Designing an antibody Fv against a Planctomycetaceae RNA-binding protein

Target sequence: MPPSILTLDQFLKQQGWVATGGHAKFVIQEGEVTVNGEIDTRRGRKMRIGDLVEWNGEAATVPEGSGALPTDPPAGDPTTNS

Starting design: VH: QVQLVQSGAEVKKPGSSVKVSCKASGGTTRNQNISWVRQAPGQGLEWMGWIKRKNGETNYAQKFQGRVIITADESSNTAYMELNSLKSEDTAVYYCAKVIRLVVLGSSGQSAFLIYIWGQGTMVTVSS VL: DIVLTQTPLSLPVSLGDQASISCRSSQSLDDSNGNSFVHWYLQKPGQSPKLLIYKVSNRLSGVPDRFSGSGSGTDFTLKISRVEAEDLGVYFCSQSSPEYPSTFGAGTKLELK

Computed backbone of the complex, before any changes:
């Protein structure tokens, strides 16, 4: 299989917050997970480097080298690469 | 998006008590870790204490130990801060704030707490 | 207790200037893995504080890249490459630990000359 882009459910497993894809699906679809302060119910959401994911009072940042998409440009500076 | 909405401004006499509420809404708001921080007029931020969601444990800054009581009502997603034996120097804006635990990738990584989202503040004025 | 000392306490600028704010800790804030849990907040006039940067250099979503954080050990810096009117207010550094969510510096007021 070609490499796929890191998804929200995969990040929860990689972080060790959930043991199975089924558990990841459940907590995401129940609206328990936020990405950058917004609830996201899409288990297949493609993650970007620098995304701050929160679940159950814990938070972690999606790192470089995780298979995530590059960081979006910040507001007010469309030329930034990361 | 999580929002923290605090109770309205209060005017108190020295020696009395105040109880400020902080209701969480939106986002994943159940059973939040909540800190209380105050700011006297023209001054900086002073951490007072907090309550942890997992066990209801509270910790208070030494300066406030014995005068502050922080509680939470899980059924209403509301935290409270009560400050007793008020003095004029307790005149300040009181903030509640949502606390998250930052972890490094993987559950065995180092962590620390982070004050992430703040309420709008509650002005408490203590005057005779 | 850890004391955070911010300098300067007041920083007058013209719009478009570069600004640099220092936060010094009374002891090293590096953990055993080289992480430092130092954070920066902006309090605009009449508003509550808002988190800008966490864990030294991580900008929250929506924070412009003209803001950058750096440092290690006892010395930490927030830089603004080109100050805009919306950047005015009081900047606080803070540190946190596995036991406590925050200790704050005294603040640096970024204001127009």
């Amino acid at each position: 299989m070609p490499p796929s882009i890191l998804t929200l459910d995969q990040f929860l497993k990689q972080q060790g917050w959930v043991a199975t894809g089924g558990h990841a699906k459940f907590v995401i679809q129940e609206g328990e997970v936020t990405v950058n302060g917004e609830i996201d119910t899409r288990r297949g959401r493609k993650m970007r480097i620098g995304d701050l994911v929160e679940w159950n009072g814990e938070a972690a940042t999606v790192p470089e080298g995780s298979g995530a998409l590059p960081t979006d440009p910040p507001a007010g500076d469309p030329t930034t690469n990361s | 998006q999580v929002q923290l909405v605090q109770s309205g401004a209060e005017v108190k006499k020295p020696g009395s008590s105040v109880k400020v509420s902080c209701k969480a809404s939106g986002g994943t708001t159940r059973n939040q870790n909540i800190s209380w921080v105050r700011q006297a007029p023209g001054q900086g931020l002073e951490w007072m204490g907090w309550i942890k969601r997992k066990n209801g444990e509270t910790n208070y800054a030494q300066k406030f130990q014995g005068r502050v009581i922080i509680t939470a009502d899980e059924s209403s997603n509301t935290a409270y801060m009560e400050l007793n034996s008020l003095k004029s120097e307790d005149t300040a804006v009181y903030y509640c704030a949502k606390v998250i635990r930052l972890v490094v990738l993987g559950s065995s990584g180092q962590s620390a707490f982070l004050i992430y989202i703040w309420g709008q503040g509650t002005m408490v004025t203590v005057s005779s | 207790d850890i004391v955070l000392t911010q300098t300067p306490l007041s920083l007058p600028v013209s719009l478009g200037d570069q600004a640099s704010i220092s936060c010094r800790s009374s002891q090293s804030l590096d953990d055993s893995n080289g992480n430092s849990f130092v954070h920066w907040y902006l309090q605009k006039p009449g508003q509550s504080p808002k988190l800008l940067i966490y864990k030294v250099s991580n900008r929250l979503s929506g924070v412009p890249d003209r803001f950058s954080g750096s440092g290690s050990g006892t010395d930490f810096t927030l830089k603004i490459s080109r100050v805009e009117a919306e950047d005015l207010g009081v900047y606080f550094c803070s540190q946190s630990s596995p036991e406590y969510p925050s200790t704050f510096g005294a603040g640096t007021k970024l204001e127009l000359k």

The site includes the target's strand residues L52, E54 and E58 to T61, loop residues such as E32, N36 to I39, N56, G57 and P74, and Q15 on a helix. Binder residues are marked heavy or light and numbered sequentially along each chain, not by an antibody scheme.

Every structure and binding verdict here is a prediction from a modeled interface, not a measurement. Each design is made from the running best, initially the starting design, and its mutations carry forward only if it is predicted to do better.

Design 1. Q: What is the verdict on heavy S107D with heavy Y116G, both in CDR-H3: a help, a hindrance, or neither for predicted binding?
A: A large predicted hindrance. Heavy S107 has no steady contact, while heavy Y116 rests against target L52. The variant cannot be placed with confidence. Glycine removes the ring and aspartate adds charge near an acidic site, so either mutation could be responsible.

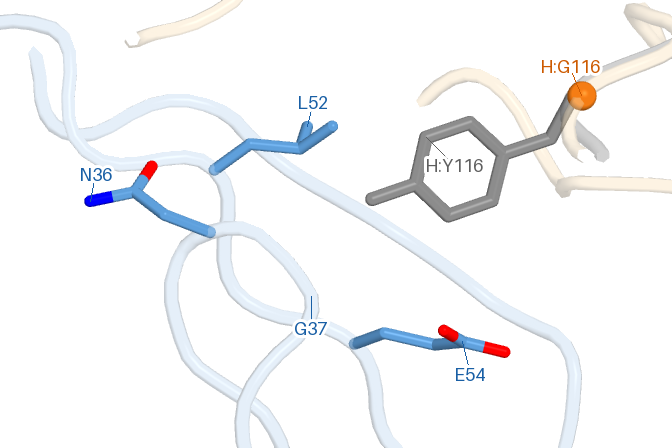
Heavy Y116G near target N36, G37, L52 and E54, with the variant laid onto the earlier pose, the old side chain gray, the new one orange and the target's residues blue. The close-ups each come from a single predicted structure, whose polar contacts are dashed; the discussion ignores those that don't recur across predictions.

Design 2. Q: Does heavy Y116D undermine the running best's predicted binding?
A: Yes, it is predicted to undermine it. The ring's contact with target L52 gives way to an uncertain binding position. A short, charged aspartate is probably a poor partner for leucine, and target E54 nearby may repel it.

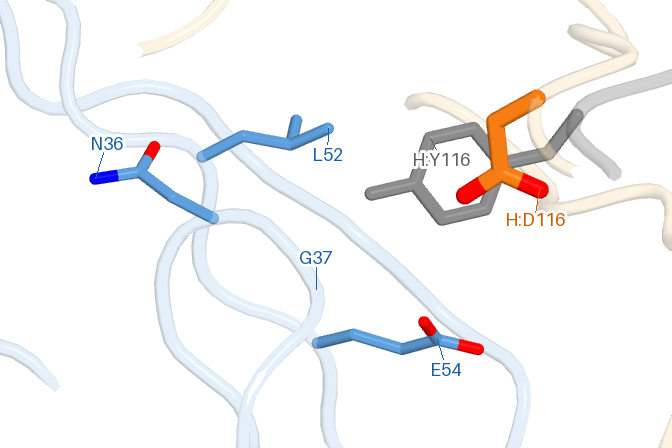
Heavy Y116D near target N36, G37, L52 and E54.

Design 3. Q: True or false: heavy V103Y, in CDR-H3, is predicted to outperform the running best.
A: False, it probably underperforms, though the prediction leaves some doubt. Tyrosine keeps valine's backbone hydrogen bond with target A59, and also touches and hydrogen-bonds to target E58. Heavy R101, however, stops lying against E58, so the larger side chain may simply displace a neighbor.

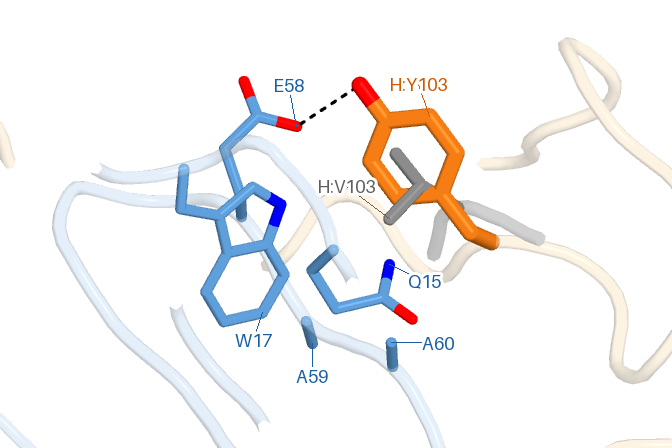
Heavy V103Y near target Q15, W17, E58, A59 and A60.

Design 4. Q: How does heavy Y116T change predicted affinity?
A: It is expected to lower it, and no dependable model of the complex emerges. Threonine is uncharged, so charge alone cannot explain the losses at this position. Like glycine and aspartate, it probably lacks the reach and surface to cover target L52 as tyrosine does.

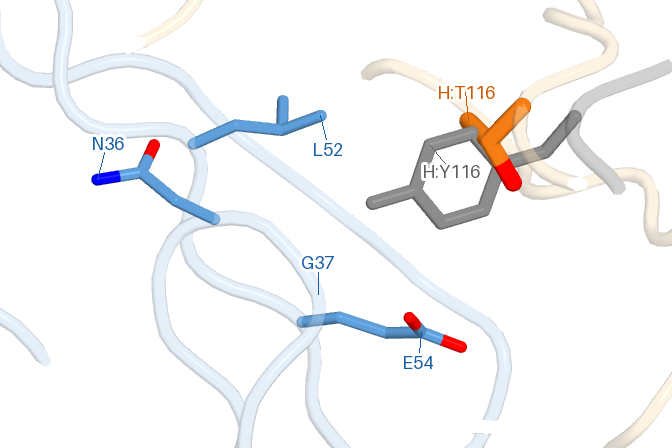
Heavy Y116T near target N36, G37, L52 and E54.

Design 5. Q: Is the heavy R101L version, altered in CDR-H3, a better predicted binder than the running best?
A: No, they are predicted to be on par, so arginine stays. Leucine gives up the salt bridge with target E58, but still leans on that residue and keeps the backbone hydrogen bonds with target G57 and A59. This suggests that backbone pairing matters more here than charge.

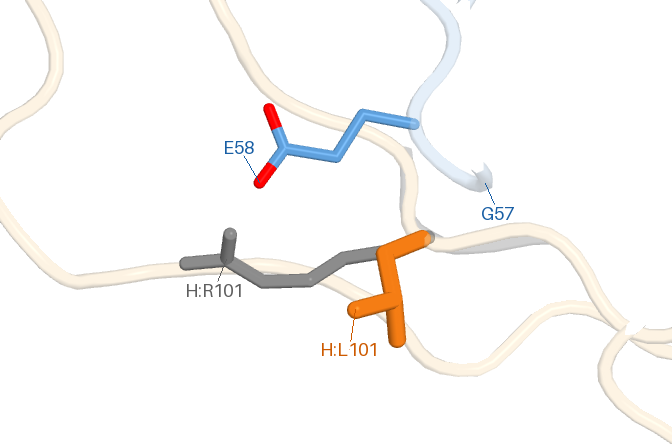
Heavy R101L beside target G57 and E58.

Design 6. Q: Is heavy R53S, in CDR-H2, a help, a hindrance, or neither for predicted binding?
A: A predicted hindrance. Arginine hydrogen-bonds to target N56, whereas serine makes no lasting contact. Serine can form hydrogen bonds too, but it is probably too short to reach this target loop.

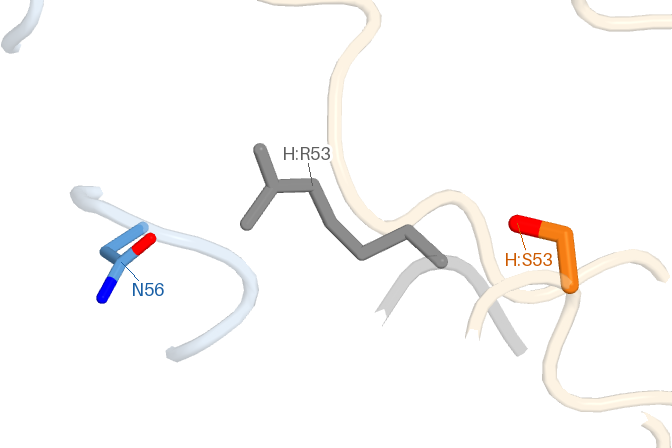
Heavy R53S near target N56.

Design 7. Q: Does heavy L102F, in CDR-H3, undermine the running best's predicted binding?
A: Yes, the predicted loss is large. Leucine only grazes target L52 and A59, yet phenylalanine leaves the binder without a reliable placement. Position 102 lies between residues whose backbones pair with the target, so a rigid ring may crowd that pairing.

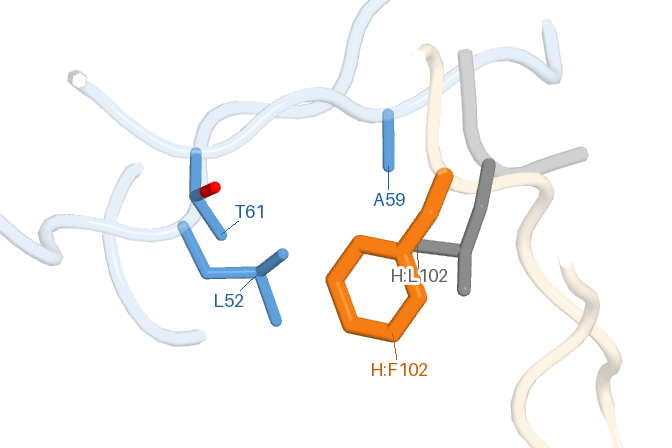
Heavy L102F near target L52, A59 and T61.

Design 8. Q: True or false: heavy L105I with heavy Y116M, both in CDR-H3, is predicted to outperform the running best.
A: False, it is predicted to fall far short. Heavy L105 lies against target Q14 and Q15, and heavy Y116 against target L52; the variant's position is unresolved. Both replacements are hydrophobic, so shape may matter: isoleucine branches nearer the backbone, and methionine lacks a flat ring. Their effects cannot be separated.

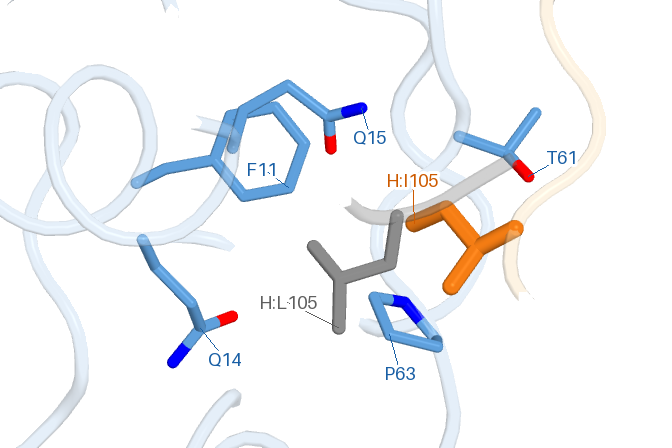
Heavy L105I near target F11, Q14, Q15, T61 and P63.

Design 9. Q: How does heavy I100Y with heavy L105S, both in CDR-H3, change predicted affinity?
A: It is expected to lower it. Heavy I100 nestles against target E54 and A59, and heavy L105 against target Q14 and Q15, but the variant has no trustworthy fit. Tyrosine may be too bulky, serine may offer too little surface, or both.

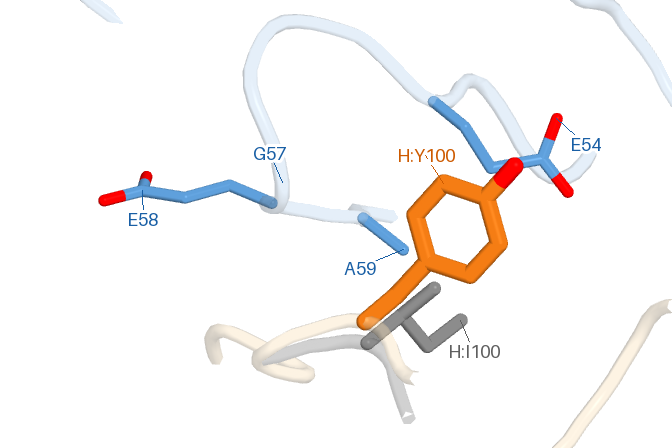
Heavy I100Y near target E54, G57, E58 and A59.

Design 10. Q: Is the heavy I100H version a better predicted binder than the running best?
A: No, it is predicted to be a far poorer one, and its place on the target is uncertain. This mutation comes alone, so it implicates position 100 directly. Isoleucine's compact, branched side chain probably fits against target E54 and A59 in a way that a flat ring cannot.

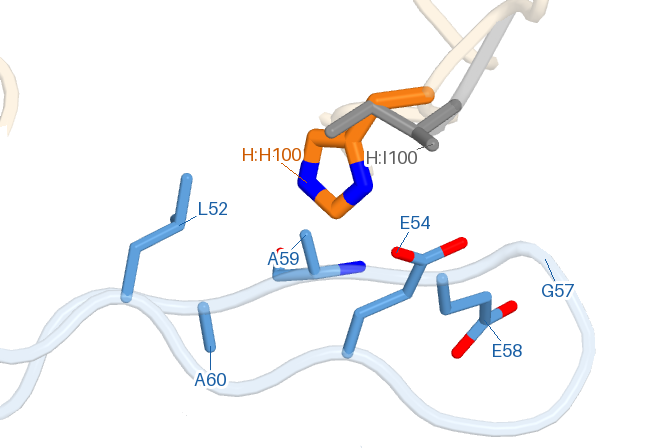
Heavy I100H near target L52, E54 and G57 to A60, with the variant laid onto the earlier pose.

Design 11. Q: Is heavy R30K in CDR-H1, with heavy S111G in CDR-H3, a help, a hindrance, or neither for predicted binding?
A: A predicted help, and both mutations join the running best. Neither original residue has a steady contact. Lysine forms a salt bridge with target E32, while glycine stays out of contact. Elsewhere, heavy Q1 meets target E38, heavy N31 meets target N56, and heavy S107 gains a backbone hydrogen bond with target Q15, while heavy R101 loses its salt bridge with target E58. The new charge pair or a more flexible CDR-H3 could explain the gain, but neither mutation is tested alone.

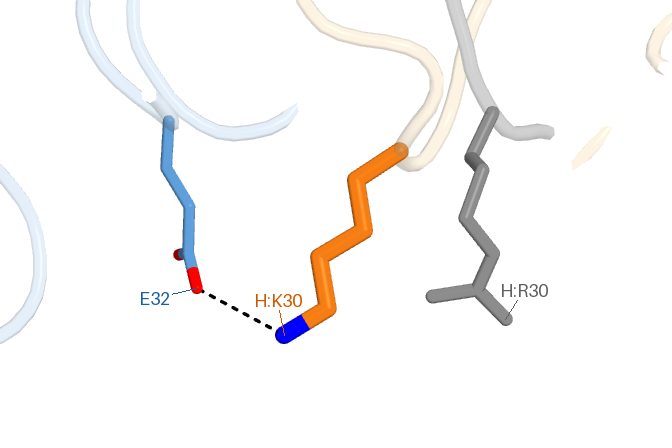
Heavy R30K beside target E32.

Design 12. Q: Does heavy R101Y undermine the running best's predicted binding?
A: No, it is predicted to build on it, and tyrosine carries forward. Like arginine, it pairs its backbone with target G57 and A59 and rests on target E58. Heavy Q1 leaves target E38, heavy N31 no longer presses against target N56, and heavy V104 loses a backbone hydrogen bond with target Q15. The ring may cover E58 well, but the contacts do not explain the gain.

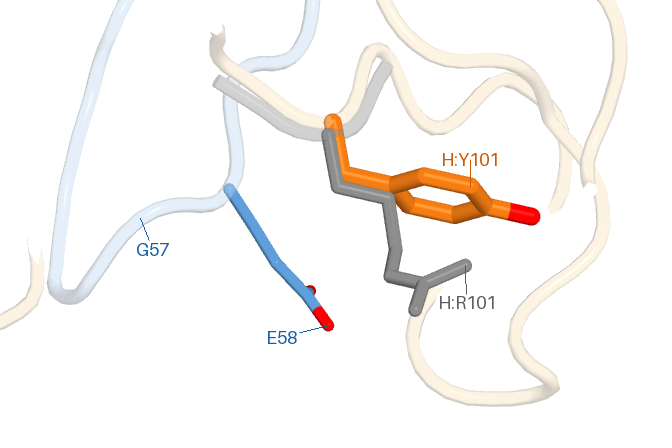
Heavy R101Y beside target G57 and E58.

Design 13. Q: True or false: heavy I100F with light S96G, in CDR-L3, is predicted to outperform the running best.
A: False, it is predicted to do far worse. Phenylalanine keeps isoleucine's contacts with target E54 and A59, and light position 96 has no steady contact either way. Heavy N31 even gains packing with target N56, and heavy Y116 with target G37, so the contacts do not account for the loss. It fits the other results with rings at heavy 100, though the glycine may contribute.

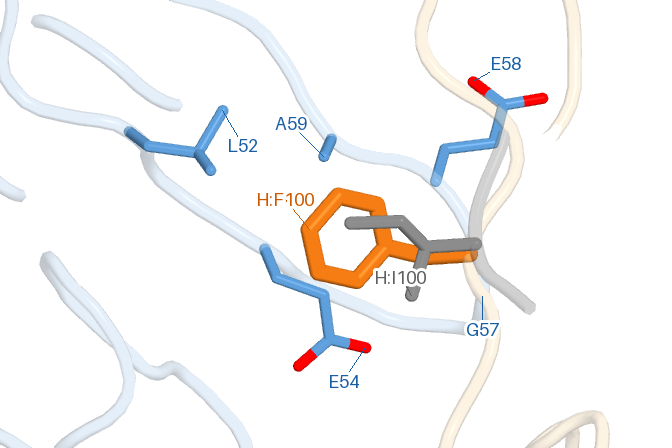
Heavy I100F near target L52, E54, G57, E58 and A59.

Design 14. Q: How does light S97N with light P98E, both in CDR-L3, change predicted affinity?
A: It is expected to leave it about unchanged, so neither is kept. These positions make no steady contact before or after, which probably explains the tolerance. Light D65 loses touch with target P74 at no evident cost.

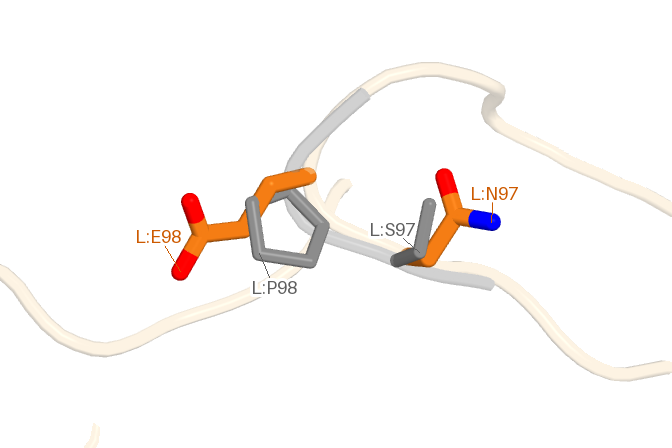
Light S97N and light P98E, with no target residue close enough to be drawn.

Design 15. Q: Is the version with heavy N31F in CDR-H1 and heavy L102Y a better predicted binder than the running best?
A: No, it is predicted to be much poorer. Heavy N31 hydrogen-bonds to target N56 and heavy L102 sits against target A59; the variant has no convincing placement. Phenylalanine's side chain cannot make that hydrogen bond, and tyrosine may crowd position 102 as suggested for design 7. Either could cause the loss.

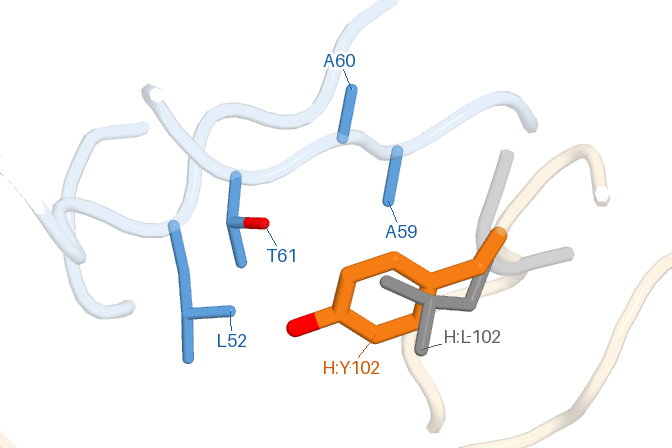
Heavy L102Y near target L52, A59, A60 and T61.

Design 16. Q: Is heavy Y101R with light P98E a help, a hindrance, or neither for predicted binding?
A: Neither, really: the prediction is about level, and the running best stays. Arginine keeps the backbone bonds with target G57 and A59 and the contact with target E58, and restores the salt bridge to E58. Light E98 makes no steady contact, while heavy L105 settles against target Q14 and Q15. The tie cautions against making much of tyrosine's edge in design 12, although the second mutation clouds the comparison.

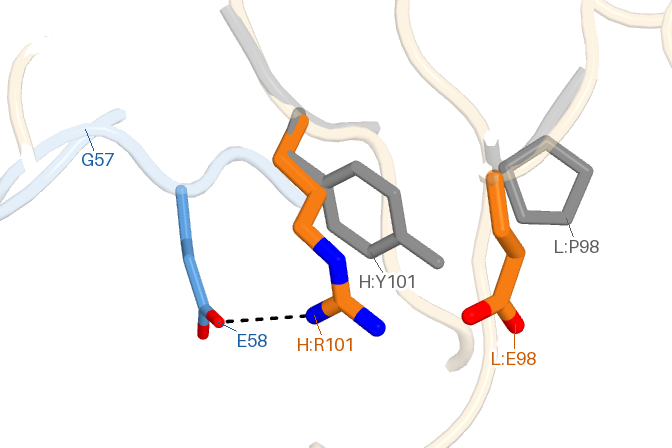
Heavy Y101R and light P98E, with target G57 and E58.

Design 17. Q: Does light E99R, in CDR-L3, undermine the running best's predicted binding?
A: Yes, it is predicted to undermine it. Neither glutamate nor arginine holds a steady contact, while heavy N31 gains packing with target N56 and heavy L105 with target Q15. These contacts leave the loss unexplained; reversing the charge might disturb the binder's own loops.

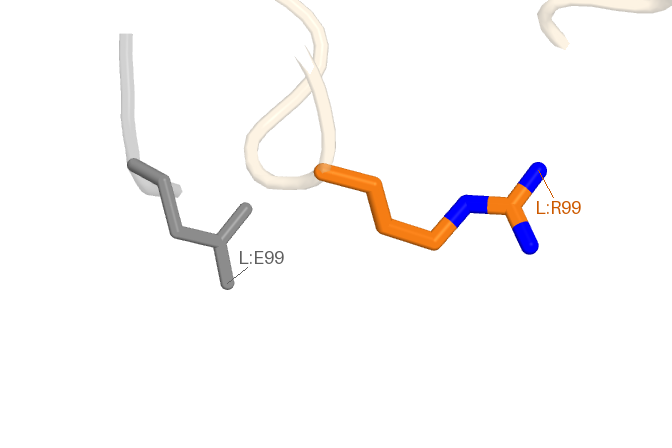
Light E99R, with the old binder laid onto the new pose and no target residue close enough to be drawn.

The overall best is design 12, carrying heavy R30K, S111G and R101Y. It is predicted to bind far better than the starting design, with moderate confidence in the modeled interface.

Final design: VH: QVQLVQSGAEVKKPGSSVKVSCKASGGTTKNQNISWVRQAPGQGLEWMGWIKRKNGETNYAQKFQGRVIITADESSNTAYMELNSLKSEDTAVYYCAKVIYLVVLGSSGQGAFLIYIWGQGTMVTVSS VL: DIVLTQTPLSLPVSLGDQASISCRSSQSLDDSNGNSFVHWYLQKPGQSPKLLIYKVSNRLSGVPDRFSGSGSGTDFTLKISRVEAEDLGVYFCSQSSPEYPSTFGAGTKLELK

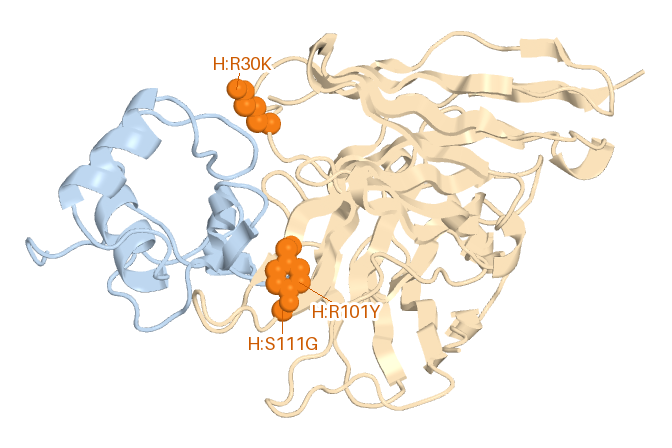
The whole final complex, with the target pale blue, the binder pale orange and the side chains that differ from the start as orange spheres.

What does this target want from a binder? The predictions favor a CDR-H3 whose backbone, at heavy 101 and 103, pairs with target G57 and A59. Heavy 101 accepts arginine, leucine or tyrosine and does not appear to need a salt bridge. Around it, aliphatic side chains are favored: isoleucine at heavy 100, leucine at heavy 102 and, less certainly, valine at heavy 103. Heavy 116 does best as tyrosine, which in the final model covers target L52 and hydrogen-bonds to the backbone of target G37.

The predictions also favor keeping the long, polar heavy R53, and heavy K30 and G111 as a pair, although none of these is among the final model's main contacts. Heavy K98 pairs with target E54, heavy N31 hydrogen-bonds to target N56, and heavy T28 touches target E32 and I39. Light Y54, S61 and D65 meet target T61, N36 and P74, respectively. None of these supporting residues is mutated alone, so their importance is uncertain.

The predictions argue against rings at heavy 100 and 102, and probably 103, against short side chains at heavy 53 and 116, and against arginine at light 99, even though this target site is acidic.